Researcher: The target is an orphan protein from Gammaproteobacteria, or possibly one domain of it: MTNENKVIYSMTWFQPEEWQKLKETVDDPTSLDDSYENWKKGAEQAIRDFREKGQTVQKISVKIDKLLAWCNTQGLKPDAKARAQYAAYLAQQKASK

The starting binder is a nanobody, numbered sequentially along its chain: QVQLQESGGGLVQPGGSLRLSCAASGSTGNLVSMGWYRQTPGNQRELVATIFSNGITNYADSLKGRFTISRENAENTVYLQMNSLKPEDTAIYYCKYVKLVGENLLASYWGQGTQVTVSS

Modelled complex:
């Protein structure tokens, strides 16, 4: 498939061991699902929904300690925008491959 | 949906300069980054440069110092200034637009590409 006319979706993905650190990092922990399993279930359903529509979705694994280090290097607070920027940064590293 | 229009490519002699432009239109809110990639036949698309919505830039190591990315916020336009061009810079250059479309979800859009040819 060509990339010229296709939207590529990237979803920030967390391993189970990252979930507690994520909750400790966010500005508003009540914005997160109550548990890792609830988050994962919803995220997997979203991926299935996109793929059923013919959309390309990739998972971008984020480790919280690396996110925090990257934010510190950039002078950023680790809020939702910074996490999105970090995910985009990671996605560009993988796209070169 | 976001539409991207690249311009500024063409034929240039070694040592010359070009400035590529990419204008984004459509649903352009929630920008995370814009960037440039390039591709030669038979090879993977490679990163050239990215500029994030907060102004942070990132360059491919081999191109740093010769290429500069910049952005016009009011026009949703990104530029790539390409100096000291070499024949190995010959490629199709693609614009990429990345926006946030959900709390943990990014959408990436690609332009159609603009050809840059460096030849004597």
């Amino acid at each position: 498939m060509t990339n010229e006319n296709k939207v590529i979706y990237s979803m920030t993905w967390f391993q189970p061991e990252e979930w507690q650190k994520l909750k400790e990092t966010v500005d508003d922990p009540t914005s997160l699902d109550d548990s890792y399993e609830n988050w994962k279930k919803g995220a997997e359903q979203a991926i299935r929904d996109f793929r059923e529509k013919g959309q390309t979705v990739q998972k971008i694994s984020v480790k919280i300690d690396k996110l925090l280090a990257w934010c510190n290097t950039q002078g950023l607070k680790p809020d939702a925008k910074a996490r999105a920027q970090y995910a985009a940064y990671l996605a560009q590293q993988k796209a070169s491959k | 949906q976001v539409q991207l229009q690249e311009s500024g490519g063409g034929l240039v002699q070694p040592g010359g300069s070009l400035r590529l432009s990419c204008a984004a239109s459509g649903s352009t809110g929630n920008l995370v980054s814009m960037g440039w990639y390039r591709q030669t036949p038979g090879n993977q698309r490679e990163l050239v440069a990215t500029i994030f919505s907060n102004g942070i830039t990132n360059y491919a190591d081999s191109l740093k110092g010769r290429f500069t990315i910049s952005r016009e916020n009011a026009e949703n336009t990104v530029y790539l200034q390409m100096n000291s061009l070499k024949p190995e810079d010959t490629a199709i250059y693609y614009c990429k637009y990345v926006k946030l479309v959900g709390e943990n979800l990014l959408a990436s859009y690609w332009g159609q590409g603009t050809q840059v040819t460096v030849s004597s």

Modeller: All the structures and binding effects here are computed, and none comes from measurement.

Researcher: The first round is N104→L, in the binder's CDR3. The asparagine rests against target T12, and their backbones share a hydrogen bond. What does leucine do?

Modeller: Predicted affinity stays about level, so the starting design remains the current lead. Leucine keeps both interactions and also reaches target F14 and W39. Those aromatic neighbours should suit a hydrophobic side chain, but the added contact brings no clear benefit.

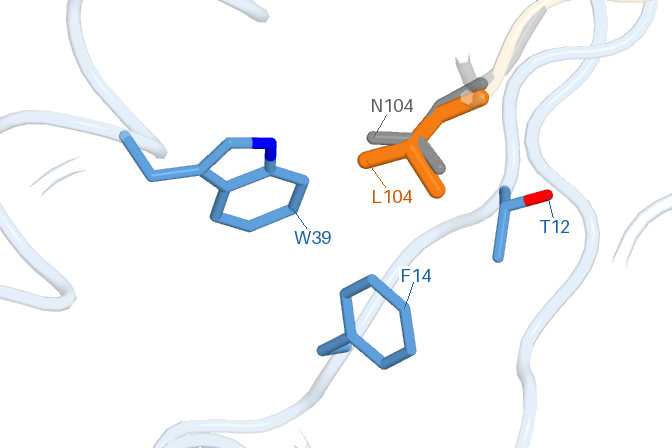
N104→L beside target T12, F14 and W39, with the old side chain gray, the new one orange and target residues blue. The close-ups each come from a single predicted structure, whose polar contacts are dashed; the text follows the consensus of the predictions, so the two can differ.

Researcher: What about L106→M? This CDR3 leucine lies against A87 and A88 on a target helix, while its backbone bonds to S10 on a target strand.

Modeller: There is little change in predicted affinity, and the mutation is not kept. Methionine preserves those contacts and adds target A84, with a few small gains elsewhere in the interface. One flexible, nonpolar side chain seems able to stand in for the other.

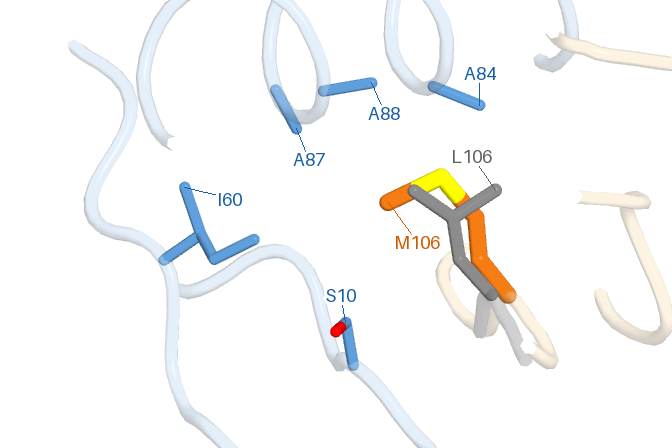
L106→M with target S10, A84, A87 and A88.

Researcher: In CDR2, F52 sits against the target's helical residues Q85 and Y89. How does F52→Q fare?

Modeller: Predicted affinity decreases, so phenylalanine stays. Glutamine still meets Q85 and picks up target W70, but loses Y89. A polar amide is probably a poor substitute for a broad ring lying against the tyrosine.

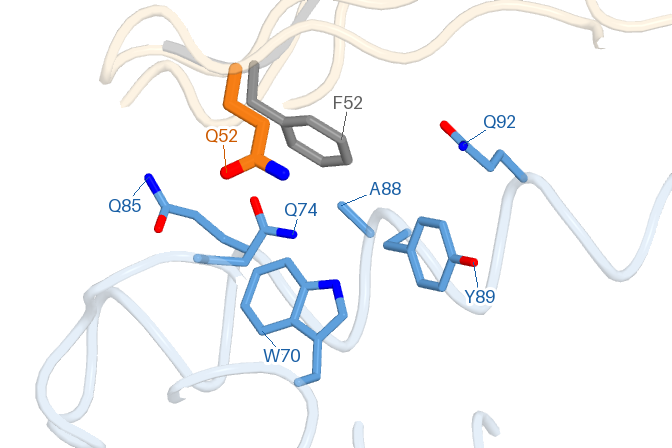
F52→Q with target W70, Q85 and Y89.

Researcher: Back in CDR3, L100 only grazes target A84. What happens with L100→G?

Modeller: The change leaves predicted affinity about where it was, and we keep the current lead. Glycine makes no lasting contact with the target. Since removing the side chain costs so little, the leucine apparently contributes little to the interface.

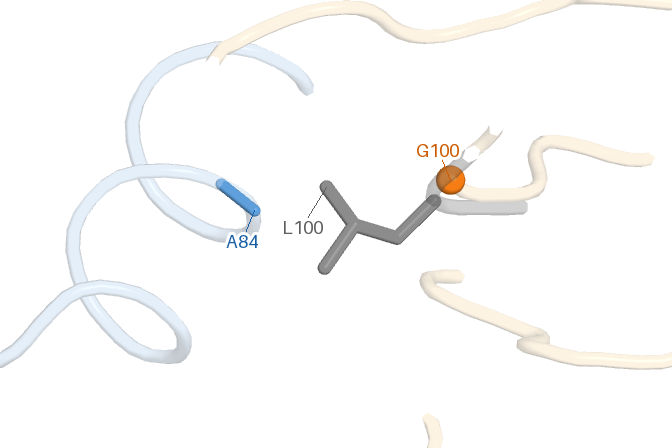
L100→G near target A84.

Researcher: Its neighbour V101 leans on Y9 in the target strand. And V101→W?

Modeller: That brings a large decrease in predicted affinity, and valine is retained. Tryptophan still touches Y9 and adds target F50, while binder L106 gains target A84. The contacts alone don't explain the drop, though such a bulky ring may be hard to accommodate without straining the loop.

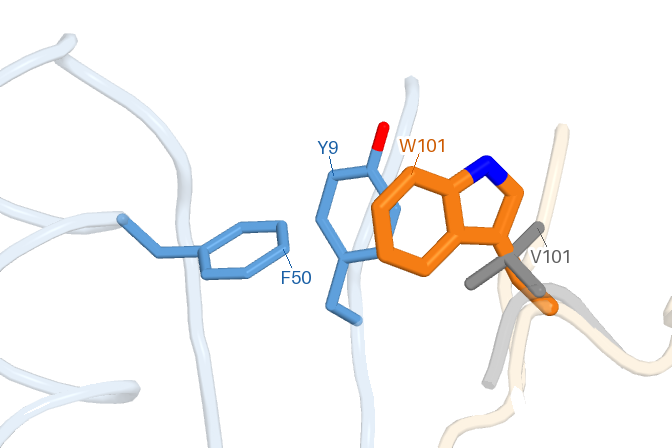
V101→W with target Y9 and F50.

Researcher: Binder L105, also in CDR3, nestles among target Y9, M11 and F50. What comes of L105→F?

Modeller: Predicted affinity decreases sharply, so this mutation is dropped. Phenylalanine keeps M11 and F50 and reaches target A46, but loses Y9. Nearby, binder V101 also loses Y9, and the side chain of binder N104 trades target T12 for M11. The ring is suitably hydrophobic, but its shape seems to disturb how the loop sits on the strand.

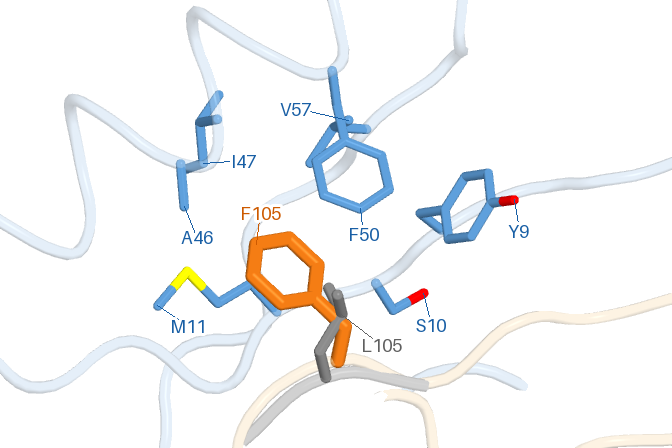
L105→F with target Y9, M11, A46 and F50.

Researcher: Next is L106→D, replacing the leucine that covers target A87 and A88 and bonds to the S10 backbone.

Modeller: The decrease in predicted affinity is large, and leucine stays. The backbone hydrogen bond survives, but both alanine contacts disappear. Alanine methyl groups offer a carboxylate nothing to pair with, so aspartate probably pays for shedding water as well as giving up the nonpolar contact.

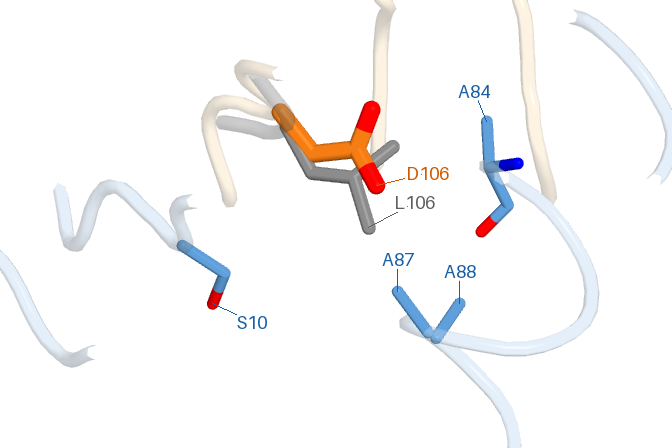
L106→D with target S10, A87 and A88.

Researcher: A107, the following CDR3 residue, touches target Y9. What does A107→W give?

Modeller: A steep decrease in predicted affinity, which rules it out. The model cannot place this variant on the target with confidence, so there are no new contacts to trust. The alanine lies between binder L106 and S108, both bonded to the target's backbone, and there may be too little room there for tryptophan.

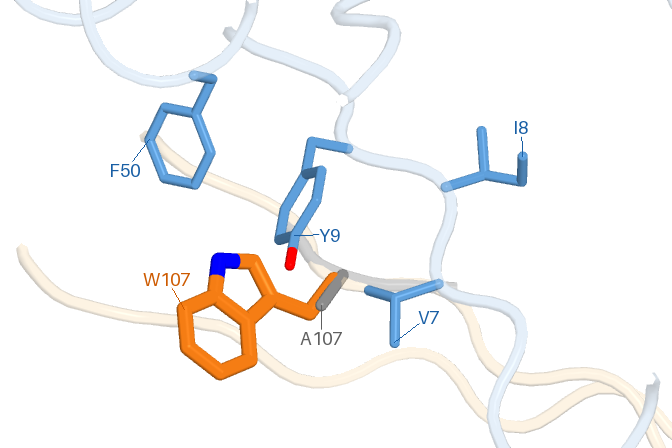
A107→W with target V7, I8, Y9 and F50.

Researcher: How about L106→G? It removes the side chain resting on target A87 and A88, at the residue that bonds to S10.

Modeller: Predicted affinity decreases greatly, and the current lead stands. Glycine keeps the S10 bond but leaves the alanines, and a new contact between binder L100 and target A84 does not compensate. No charge is introduced this time, which suggests that the nonpolar side chain itself matters. Glycine may also loosen the loop.

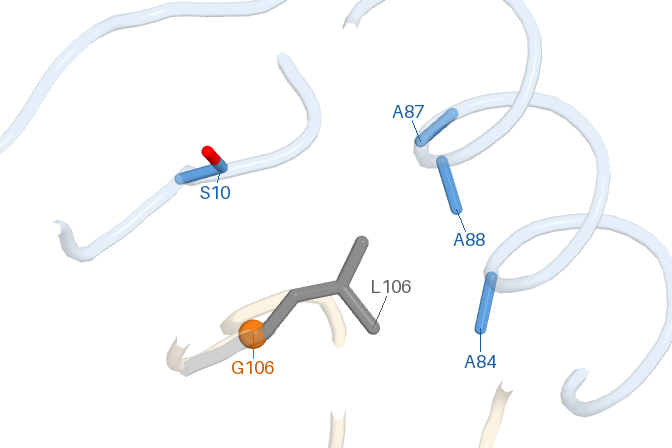
L106→G with target S10, A84, A87 and A88.

Researcher: Now L100→R, where the binder's leucine has just a glancing contact with target A84.

Modeller: Predicted affinity increases, and the R100 design becomes the current lead. Arginine only brushes target A80 and A84, so direct contacts don't account for the gain. A charged side chain may suit this peripheral position better than leucine or glycine, but that is conjecture.

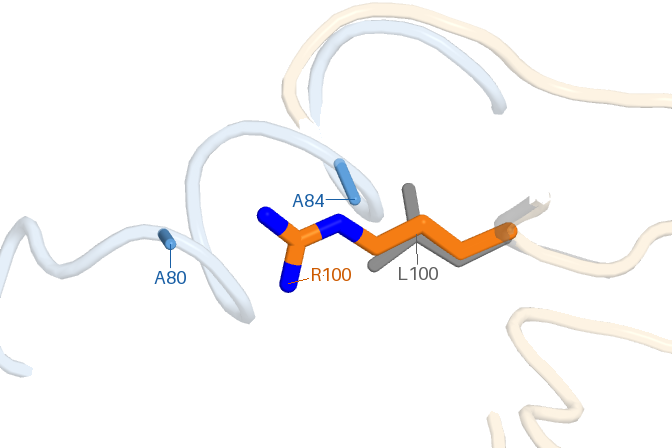
L100→R near target A80 and A84.

Researcher: On that lead, what is the effect of N54→D? The CDR2 asparagine forms a hydrogen bond with target Q85.

Modeller: Predicted affinity is essentially unchanged, and we stay with asparagine. Aspartate loses the hydrogen bond and makes only faint contact with target L76, K81 and Q85. Either that bond is worth little, or a loose attraction to the lysine offsets its loss.

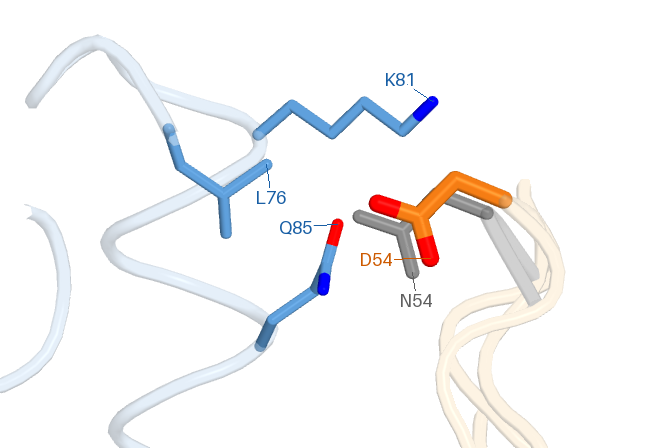
N54→D with target L76, K81 and Q85.

Researcher: Then L105→H, at the leucine surrounded by target Y9, M11 and F50?

Modeller: Here predicted affinity decreases steeply, so leucine is retained. Histidine touches M11 and F50 but loses Y9, and binder framework residue Q44 no longer lies against target K97. Phenylalanine loses Y9 too, which suggests that flat rings fit this site less well than a branched aliphatic chain. Histidine's polarity may add to the cost.

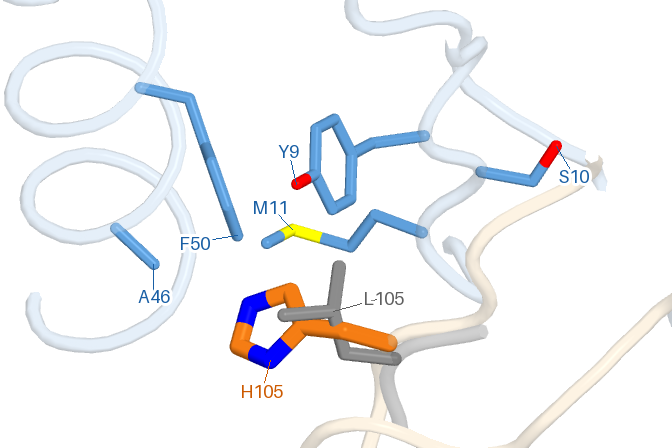
L105→H with target Y9, M11 and F50.

Researcher: V101→I adds one carbon to the binder valine that rests on target Y9. Does it matter?

Modeller: Predicted affinity hardly moves, and the mutation is not carried forward. Isoleucine touches Y9 just as valine does and finds no new partner. Taken with the tryptophan result, this suggests that the position accepts a slightly larger branched side chain but not a much bulkier one.

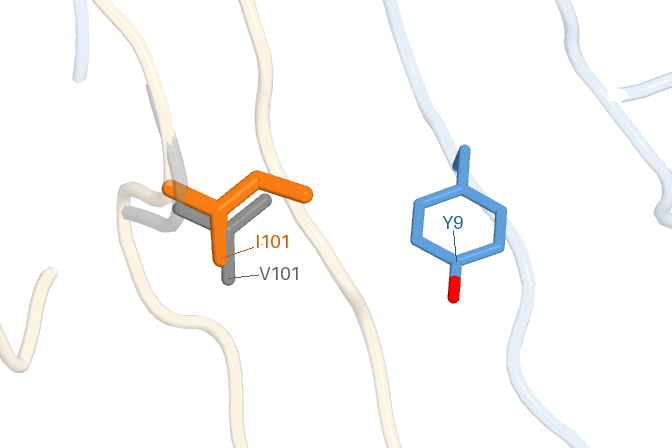
V101→I beside target Y9.

Researcher: Over in CDR1, V32 contacts A84 and Q85 on the target helix. What about V32→K?

Modeller: Lysine causes a large decrease in predicted affinity and is set aside. It keeps A84 but loses Q85, and binder I56 loses a contact it has with target L76 in the current lead. A long, charged side chain probably fits poorly where compact valine meets the helix, and nearby target K81 could repel it.

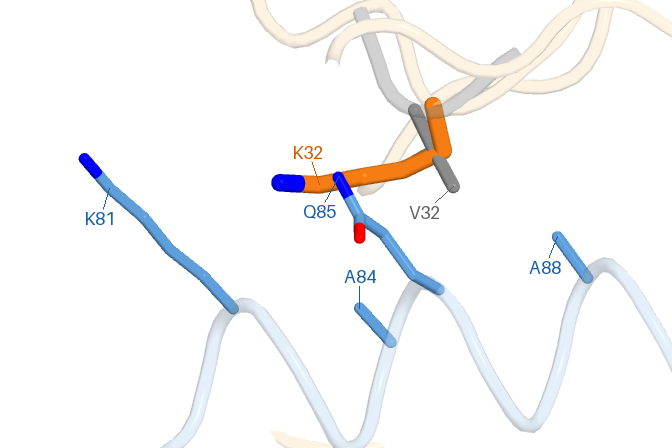
V32→K with target K81, A84, Q85 and A88.

Researcher: Consider N104→F. The binder's asparagine touches target T12 and shares a backbone hydrogen bond with it.

Modeller: An increase in predicted affinity makes this the current lead, now carrying L100→R + N104→F. Phenylalanine keeps both T12 interactions and extends to target F14, L22, L32 and W39. Elsewhere, binder N58 gains a hydrogen bond to target Q92, while binder Q44 loses its contact with target K97. Leucine at 104 reaches only F14 and W39 of that hydrophobic group, so fuller coverage is the likely benefit, although leucine is modelled without R100.

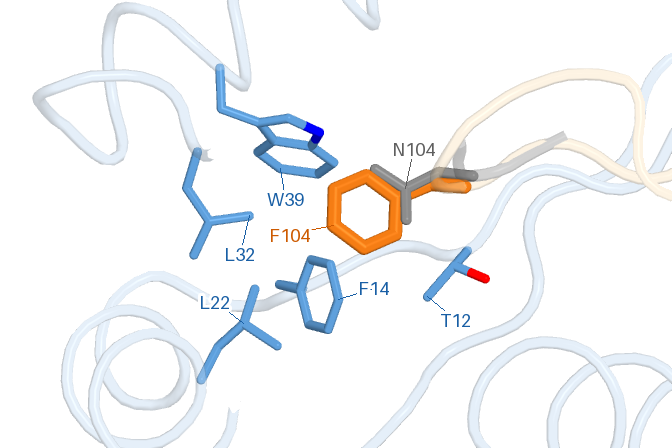
N104→F with target T12, F14, L22, L32 and W39.

Researcher: What does N54→D do in this background? The binder's asparagine still has its hydrogen bond to target Q85.

Modeller: Again predicted affinity holds roughly steady, and the current lead is unchanged. This time aspartate keeps the bond to Q85, but binder S53 loses its own, and binder L106 gains target A84. The polar contacts around Q85 appear able to rearrange at little cost.

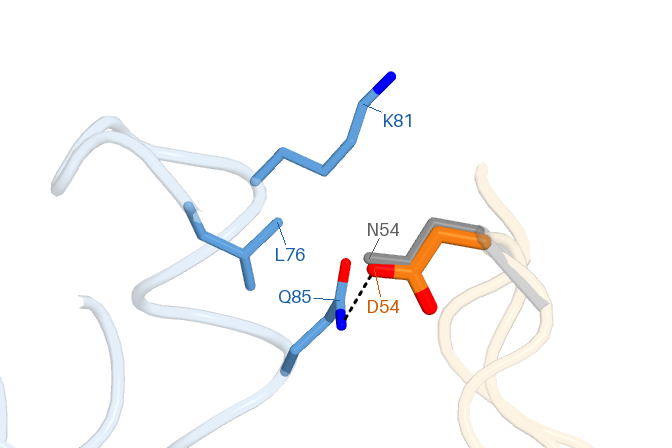
N54→D with target L76, K81 and Q85.

Researcher: And L106→F, for the binder leucine on target A87 and A88, with its backbone bond to S10?

Modeller: Predicted affinity decreases, so leucine stays. Phenylalanine keeps those interactions and adds side-chain contact with target S10 and A91. However, binder L105 loses target Y9, and binder N58 loses its bond to target Q92. The rigid ring may push its neighbours out of position, whereas flexible methionine seems to adapt to the space.

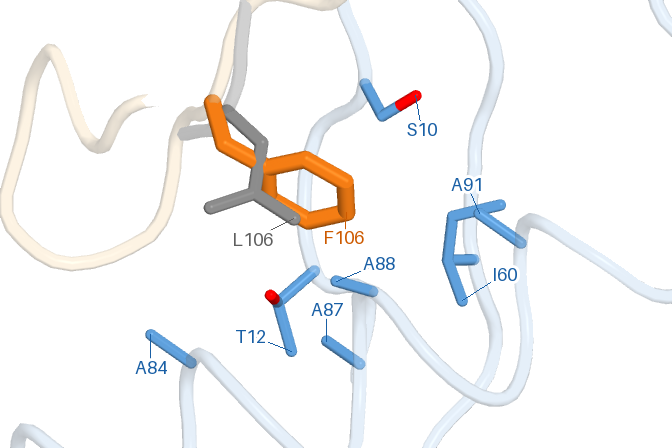
L106→F with target S10, A87, A88 and A91.

Researcher: Which design comes out best overall?

Modeller: The one carrying L100→R + N104→F, which has higher predicted affinity than the starting nanobody and a confidently modelled interface: QVQLQESGGGLVQPGGSLRLSCAASGSTGNLVSMGWYRQTPGNQRELVATIFSNGITNYADSLKGRFTISRENAENTVYLQMNSLKPEDTAIYYCKYVKRVGEFLLASYWGQGTQVTVSS

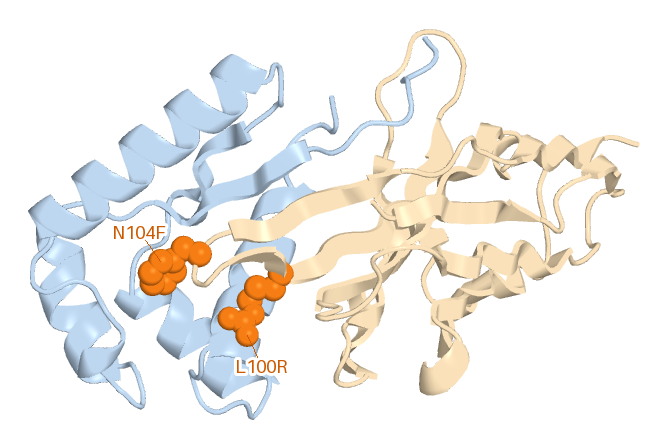
The whole final complex, with the target pale blue, the binder pale orange and the side chains changed by L100→R + N104→F as orange spheres.

Researcher: So what does this target want from a binder?

Modeller: The predictions favor a CDR3 that runs along the target strand, with backbone hydrogen bonds from binder residues 104, 106 and 108 to target T12, S10 and I8. Side-chain fit matters as well, since several variants keep the S10 bond and still fare poorly.

At binder position 104, they favor phenylalanine reaching into the hydrophobic group of target F14, L22, L32 and W39. Position 105 does best with leucine among target Y9, M11 and F50, and position 106 with leucine or methionine over target A87 and A88. Beside target Y9, valine or isoleucine suits 101 and alanine suits 107. Arginine is favored at 100, for reasons the contacts leave open.

Along the target helix, the models prefer valine at binder position 32 and phenylalanine at 52, while 54 accepts asparagine or aspartate. The final model also has hydrogen bonds from binder T50 and N58 to target Q92, and a salt bridge from binder E103 to target R83, though no mutation tests these directly.

The changes to avoid, by these predictions, are tryptophan at 101 or 107, rings at 105 or 106, aspartate or glycine at 106, lysine at 32 and glutamine at 52. Extra contacts alone are a poor guide: added bulk is favored at 104, where it finds more hydrophobic surface and leaves the pairing with the target strand intact.